Mutational analysis of a nanobody against a TraR/DksA family regulator

The target is a TraR/DksA family transcriptional regulator from Microcella.

Target sequence: MSNERDEHGAADALARRRAEAAARVEQMRHELRAVQSARSTNSDDDEHDPEGATMSQAWSQVSGVLDSAVRELDELDTALERVATGDYGICRRCGRAIDPARLDARPGAALCIDCARLAG

Starting nanobody, numbered sequentially rather than by an antibody scheme: QVQLQESGGGLVQAGGSLRLSCAASGYTFSNSIMGWYRQAPGKEREFVAAINTLGDTNYADSVKGRFTISRDNAKNTVYLQMNSLKPEDTAVYYCAAQDYRRGGIMYWGQGTQVTVSS

Predicted starting complex, target first:
């Protein structure tokens, strides 16, 4: 069946994207540890932080980037499972096919654009 | 309307312990970095502790080993366990939430007083 061969191609593309996301996660975890070490020597420098970036600005920024990378990795892991079960490219919420252009831009997408807008 | 409400403050003797709680309403804080700040009279507000969405923690040097931050996302609540309290820990303690998805916007609680007597 052509569906099995199409799923192999999608799995390969997803695996490449997953490796990239995993590398970003590891890089951001390393940076988070480095920022935690350096922050203790710079706590007095926060006196000039006017905007409420008050949870050690560098630590908070790296934490946000790390969270986004972990979410992408989780999405790719779920997509690989769906390729294995034959559900890849099907919107998890409404059951309609996800636009191929959306999958090209974001291979880990689990929702069509309409349902993604509803989730926020 | 986002609201953060601290509780658990009070008077305690040096060497004692307190546990602060901060409950969020009008906001699902599972997507936020949560933290605690404190302000003593005549001093600037200072960072105490933070916990990110993944459970990583960050502490000010003055409280490391004595304070522990934790979160319970099911209860929309963050905690600060404060052990081995010292008179210099006396301050108003503020809960804070930072929404990294909205450019790092900070939300603040009203504060709870902690007084450590010698």
């Amino acid at each position: 069946m052509s569906n099995e061969r199409d799923e192999h191609g999608a799995a390969d593309a997803l695996a490449r994207r997953r490796a990239e996301a995993a590398a970003r996660v590891e890089q951001m975890r390393h940076e988070l540890r480095a920022v935690q070490s350096a922050r203790s020597t710079n706590s007095d420098d926060d006196e000039h932080d006017p905007e409420g970036a008050t949870m050690s600005q560098a630590w908070s920024q790296v934490s946000g980037v790390l969270d986004s990378a972990v979410r992408e990795l989780d999405e790719l892991d779920t997509a690989l499972e769906r390729v294995a079960t034959g559900d890849y490219g099907i919107c998890r919420r409404c059951g309609r096919a996800i636009d191929p252009a959306r999958l090209d831009a974001r291979p880990g997408a689990a929702l069509c654009i309409d349902c993604a807008r509803l989730a926020g | 309307q986002v609201q953060l409400q601290e509780s658990g403050g009070g008077l305690v003797q040096a060497g004692g312990s307190l546990r602060l709680s901060c409950a969020a309403s009008g906001y699902t804080f599972s997507n936020s970095i949560m933290g605690w700040y404190r302000q003593a009279p005549g001093k600037e507000r200072e960072f105490v502790a933070a916990i990110n969405t993944l459970g990583d923690t960050n502490y000010a040097d003055s409280v490391k080993g004595r304070f522990t931050i934790s979160r319970d996302n099911a209860k929309n609540t963050v905690y600060l366990q404060m052990n081995s309290l010292k008179p210099e820990d006396t301050a108003v303690y503020y809960c804070a939430a930072q929404d990294y998805r909205r450019g790092g916007i900070m939300y603040w609680g009203q504060g709870t007083q902690v007084t450590v007597s010698s």

All structures and binding outcomes described here come from prediction, not measurement.

1. The first candidate carries A50I in CDR2, where the binder's Ala50 rests against target Trp59. Relative to the starting design, which is the initial reference, the mutation is predicted to destabilize the complex severely. No reliable binding mode emerges. A branched side chain may be hard to fit beside the indole ring with the neighboring binder residues as they stand.

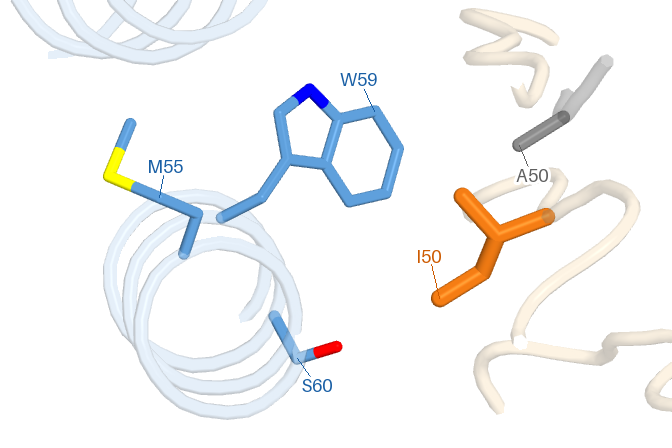
A50I near target Met55, Trp59 and Ser60, with the old side chain gray, the new one orange and target residues blue. Here and below, any dashes link polar atoms that lie close in one sampled model; the discussion ignores those that don't recur across predictions.

2. I33V/A50L/T57S/Y100V alters all three CDRs. In the reference, Ile33 contacts target Ser60, Ala50 contacts Trp59, and the backbone of Thr57 hydrogen-bonds to Gln36. Binder Tyr100 lies against target Gly64 and Asp67 and hydrogen-bonds to the latter. This candidate is expected to be a much weaker binder and cannot be placed with confidence. Enlarging residue 50 or losing the tyrosine could be responsible, but the effects are not separable.

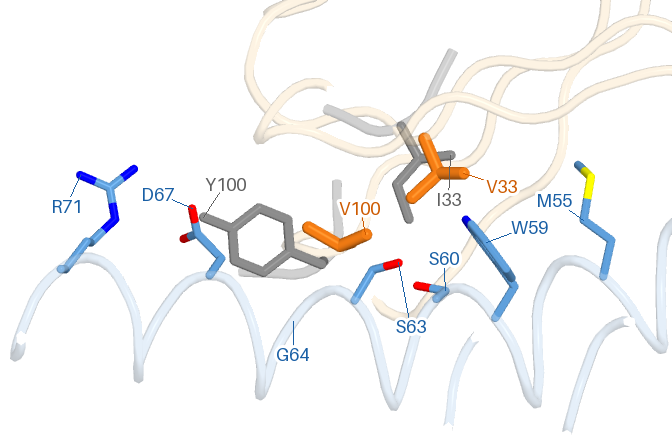
Y100V and I33V with target Trp59, Ser60, Gly64 and Asp67.

3. A50W replaces the binder's methyl group next to target Trp59 with an indole. A large destabilization of the complex is predicted, again without a dependable pose. Two tryptophans can stack favorably, but this position probably lacks the room.

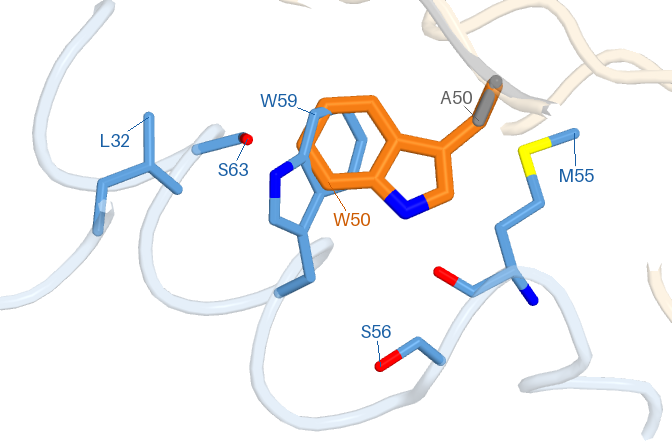
A50W superimposed on the reference pose, near target Met55, Ser56 and Trp59.

4. M106R introduces a positive charge in CDR3, at a methionine with no persistent target contact. Predicted stability is essentially unchanged, and the mutation is not kept. The arginine finds no lasting partner either, which suggests that this position lies outside the interface.

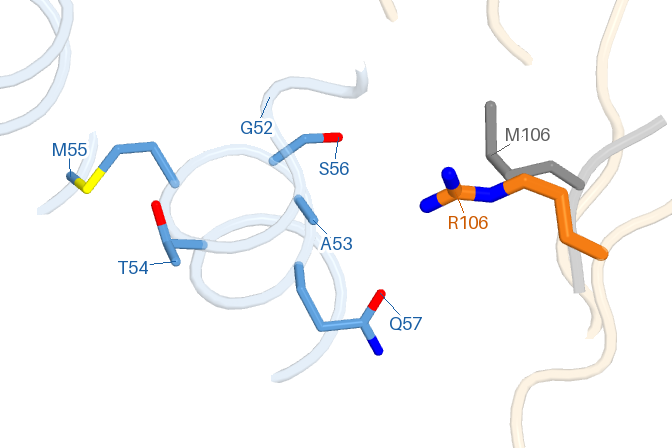
M106R with the target segment from Gly52 to Gln57.

5. D56E lengthens an acidic CDR2 side chain that lies against target Leu32. The candidate is expected to bind about as well as the reference, so Asp56 stays. Glu56 retains the Leu32 contact and adds a salt bridge to target Arg29. The cost of desolvating the charges and ordering a longer side chain may cancel the benefit of the ion pair.

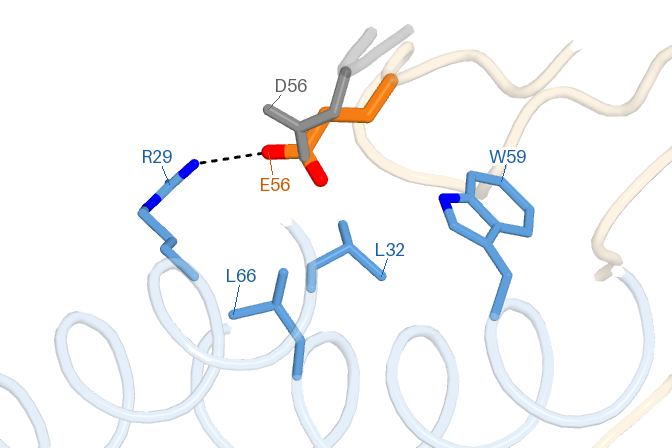
D56E with target Arg29, Leu32 and Trp59.

6. N58L changes a CDR2 asparagine that hydrogen-bonds to target Arg39 and contacts Trp59. The mutation is predicted to stabilize the complex, and this candidate becomes the reference. Leu58 gives up the hydrogen bond but packs against both target residues. An indole ring and the aliphatic stem of an arginine probably suit a hydrocarbon neighbor better than a similarly sized amide.

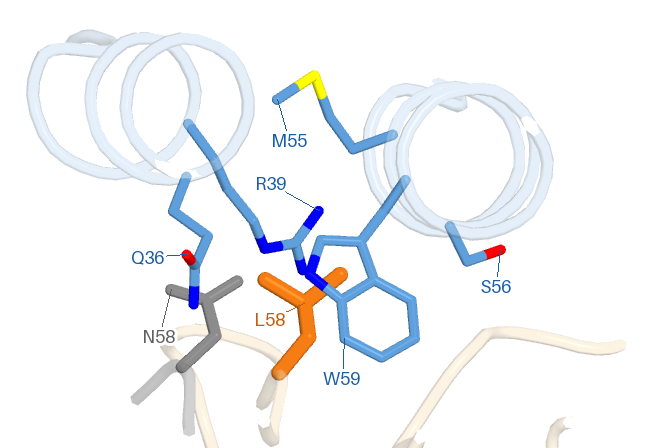
N58L with target Gln36, Arg39 and Trp59.

7. S30F places an aromatic ring in CDR1, where Ser30 has no regular contact with the target. Little change in binding is predicted, and the reference stands. Phe30 only grazes target Arg71, so it probably buries too little surface to matter.

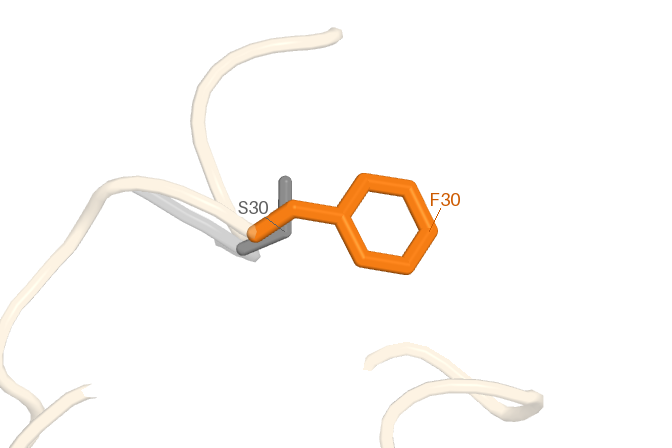
S30F, with no target residue near enough to be drawn.

8. I33P substitutes a CDR1 isoleucine that, in the current reference, touches target Ser60 and Ser63. The result is expected to be a weaker binder and is set aside. Pro33 contacts target Trp59 and Ser60 instead. The shift in contacts alone does not account for the loss; proline also removes a backbone NH and restricts the chain, which may disturb the base of the loop.

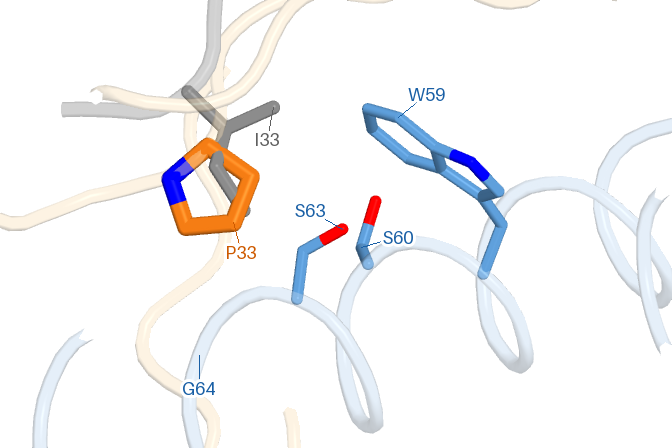
I33P with target Trp59, Ser60 and Ser63.

9. N31G removes a CDR1 side chain that now makes only marginal contact with target Arg71. The complex is predicted to be about as stable as before, and Asn31 is retained. Gly31 has no sustained target contact, implying that the asparagine contributes little in this reference.

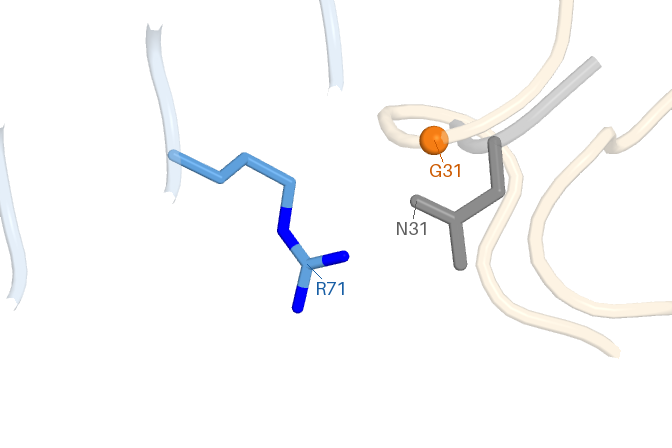
N31G near target Arg71.

10. N31A shortens the same asparagine, at the fringe of target Arg71, to a methyl group. This candidate is expected to be a comparable binder and is not adopted. Like glycine, alanine does not engage the target, supporting the view that position 31 is peripheral.

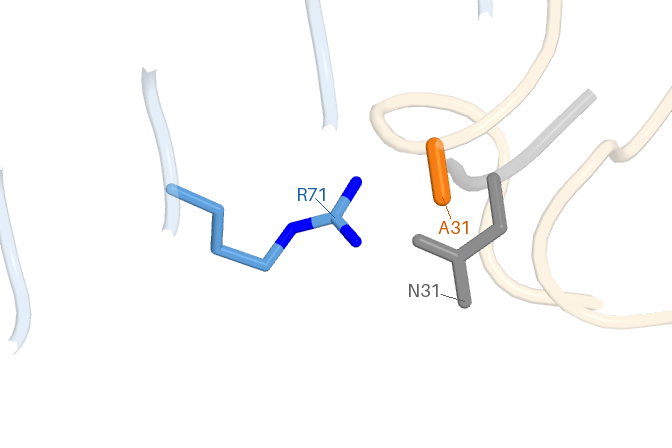
N31A near target Arg71.

11. S30F/I33V/A50I/T53R combines changes in CDR1 and CDR2. Beforehand, Ser30 has no consistent partner, Ile33 touches target Ser60 and Ser63, Ala50 touches Trp59, and Thr53 lies against Asp67 and hydrogen-bonds to it. The set is predicted to stabilize the complex and becomes the reference.

The Phe30 backbone now hydrogen-bonds to target Arg71, Val33 contacts Trp59 and Ser60, and Ile50 contacts Ser56 and Trp59. Binder Arg53 forms a salt bridge with target Asp67, although it also lies against the like-charged Arg71. Elsewhere, binder Asp56 gains a salt bridge to Arg29 and a contact with Trp59, while binder Asn52 loses its packing against Ser63.

No single mutation can be credited. A50I was strongly unfavorable alone in candidate 1, so its effect evidently depends on context. The smaller Val33, or Leu58 introduced earlier, may help it fit around target Trp59.

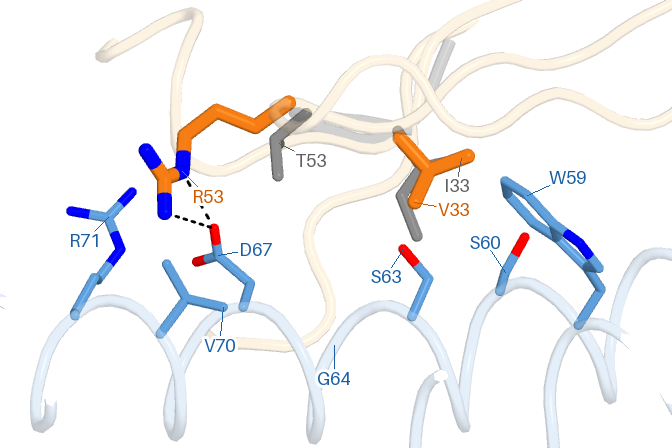
I33V and T53R with target Trp59, Ser60, Asp67 and Arg71.

12. D99P replaces a CDR3 aspartate that has no stable contact with the target. The candidate is expected to be a stronger binder and takes over as the reference. Pro99 also stays clear of the target, but the adjacent binder residue, Tyr100, gains contacts with target Ser63 and Asp67. The benefit is therefore likely to be indirect, with proline holding the loop in a shape that presents the tyrosine to the helix.

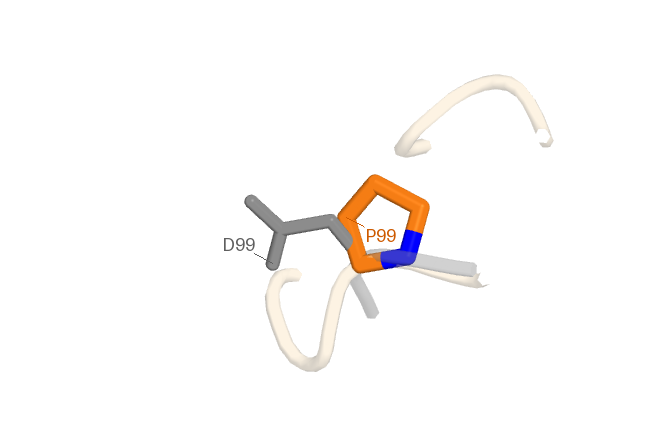
D99P, with no target residue within drawing range.

13. The next candidate is N31Q/N52S/D56L/Y100H. In the reference, Asn31 hydrogen-bonds to target Arg71, while Asn52 contacts Trp59 and hydrogen-bonds to Ser63. Binder Asp56 pairs with target Arg29 and touches Leu32 and Trp59, and Tyr100 covers Ser63, Gly64 and Asp67. Together the mutations are predicted to destabilize the complex greatly, leaving no credible pose. The salt bridge is necessarily lost and the side chains at 52 and 100 shrink, but which change matters most is unresolved.

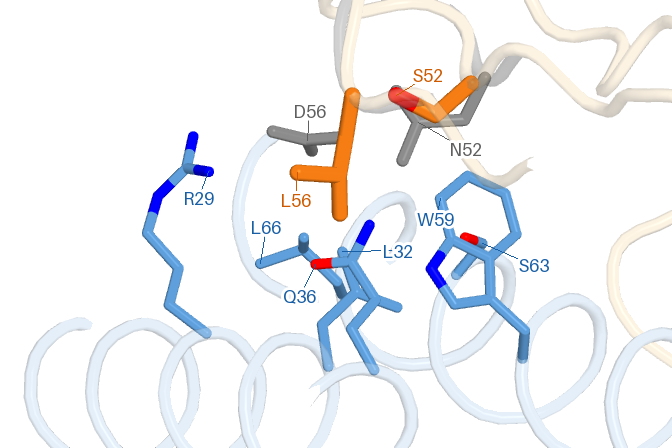
D56L and N52S superimposed on the reference pose, near target Arg29, Leu32, Trp59 and Ser63.

14. V33Y enlarges the CDR1 valine that sits against target Trp59 and Ser60. A much weaker binder is expected, and the reference is unchanged. Tyr33 keeps those contacts, reaches target Ser63 and hydrogen-bonds to the backbone of Ser60 and Gly64. However, binder Ile50 loses its contact with Ser56, and binder Asp56 loses its contact with Trp59. The ring probably wedges the surfaces apart, gaining local interactions at the expense of the overall fit.

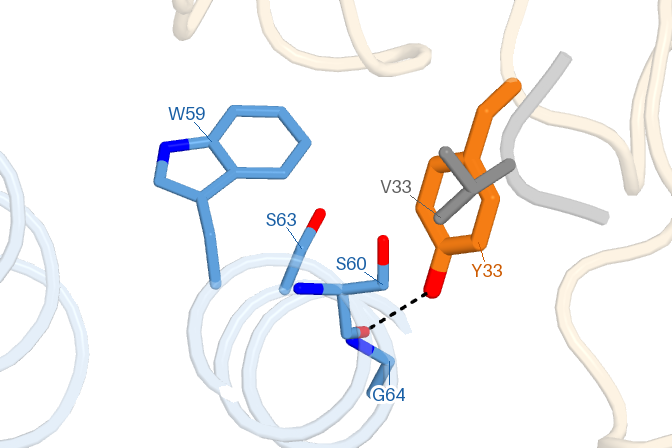
V33Y with target Trp59, Ser60, Ser63 and Gly64.

15. N52W changes the CDR2 asparagine that contacts target Trp59 and hydrogen-bonds to Ser63. Strong destabilization of the complex is predicted, and the binder's position becomes uncertain. A bulky indole is unlikely to reproduce the amide's hydrogen bond and may crowd the center of the interface. Asn52 is retained.

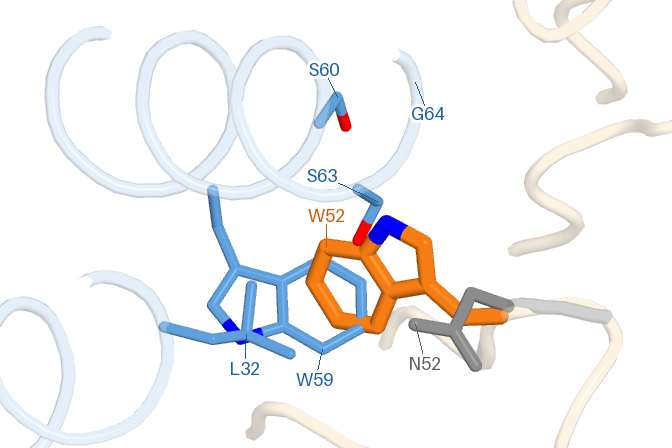
N52W superimposed on the reference pose, near target Trp59, Ser60 and Ser63.

16. V33W/L54M/T57W/Y100T spans the three loops. Binder Val33 contacts target Trp59 and Ser60, Leu54 contacts Leu66 and Val70, Thr57 brushes Gln36 and Trp59, and Tyr100 lies along Ser63, Gly64 and Asp67. The candidate is expected to be a far weaker binder and yields no trustworthy arrangement. Excess bulk at 33 would agree with the V33Y result, although the other mutations, including removal of the Tyr100 ring, may contribute.

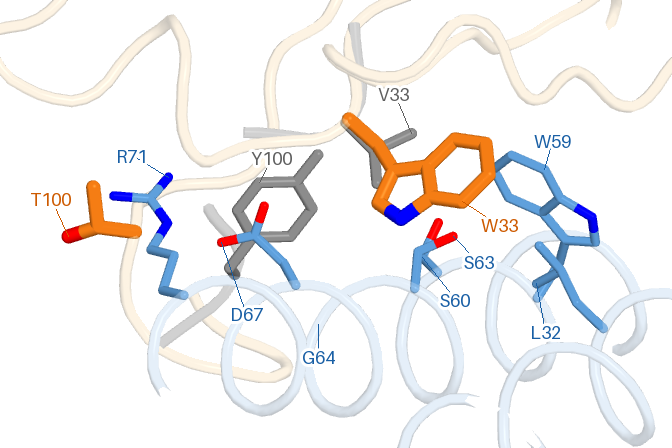
V33W and Y100T superimposed on the reference pose, near target Trp59, Ser60, Gly64 and Asp67.

17. R53D/L54F/D56W/Y100Q alters CDR2 and CDR3. Binder Arg53 pairs with target Asp67 and lies beside Arg71, and Leu54 contacts Leu66 and Val70. Binder Asp56 pairs with target Arg29 and touches Leu32 and Trp59, while Tyr100 meets Ser63, Gly64 and Asp67. This combination is predicted to destabilize the complex heavily, with no well-defined pose. It removes the salt bridges at 53 and 56 and could set an acid against target Asp67. These are plausible causes, but the added bulk and the loss of tyrosine cannot be excluded.

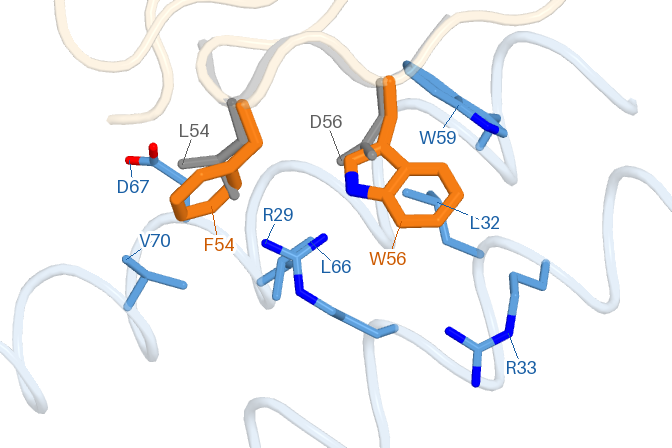
D56W and L54F superimposed on the reference pose, near target Arg29, Leu32, Leu66 and Val70.

The best design is candidate 12, which carries S30F/I33V/A50I/T53R/N58L/D99P. It is expected to be a much stronger binder than the starting nanobody, although its modelled interface is only moderately certain.

Final sequence: QVQLQESGGGLVQAGGSLRLSCAASGYTFFNSVMGWYRQAPGKEREFVAIINRLGDTLYADSVKGRFTISRDNAKNTVYLQMNSLKPEDTAVYYCAAQPYRRGGIMYWGQGTQVTVSS

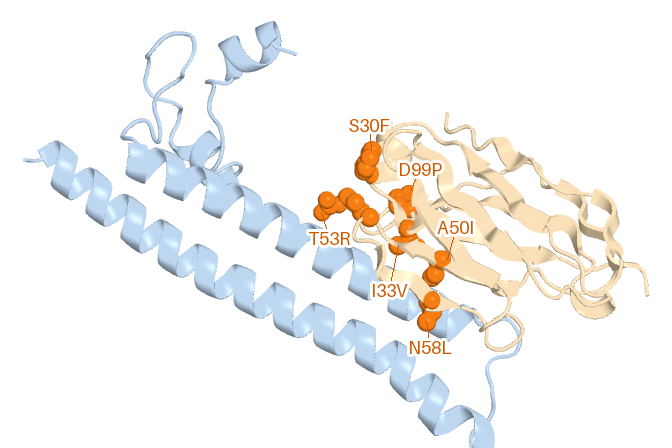
The final complex, with the target pale blue, the binder pale orange and side chains that differ from the start as orange spheres.

The predictions favor a binder that fits closely around target Trp59 and the helical face continuing through Ser60, Ser63 and Gly64. Medium-sized aliphatic side chains suit this center: Leu58, which helps as a single mutation, and Val33 and Ile50, which are supported only as part of a combination. Binder Asn52 supplies a compact hydrogen-bonding partner for target Ser63, and Leu54 covers the hydrophobic patch of Leu66 and Val70. Binder Tyr100 lies over Gly64 and its neighbors, apparently aided by Pro99. Every candidate lacking this tyrosine is predicted to be much weaker, though each also carries other mutations.

Around this center, the preferred design matches the target's charges, with Arg53 facing Asp67, Asp56 facing Arg29, and framework Asp61 facing Arg39. The value of each pair is not isolated, and D56E shows that a new salt bridge need not improve predicted binding. The tested substitutions at binder positions 30, 31 and 106 matter little on their own. The predictions disfavor large aromatic residues at 33, 50 and 52, proline at 33, and enlarging residue 50 without accompanying changes nearby.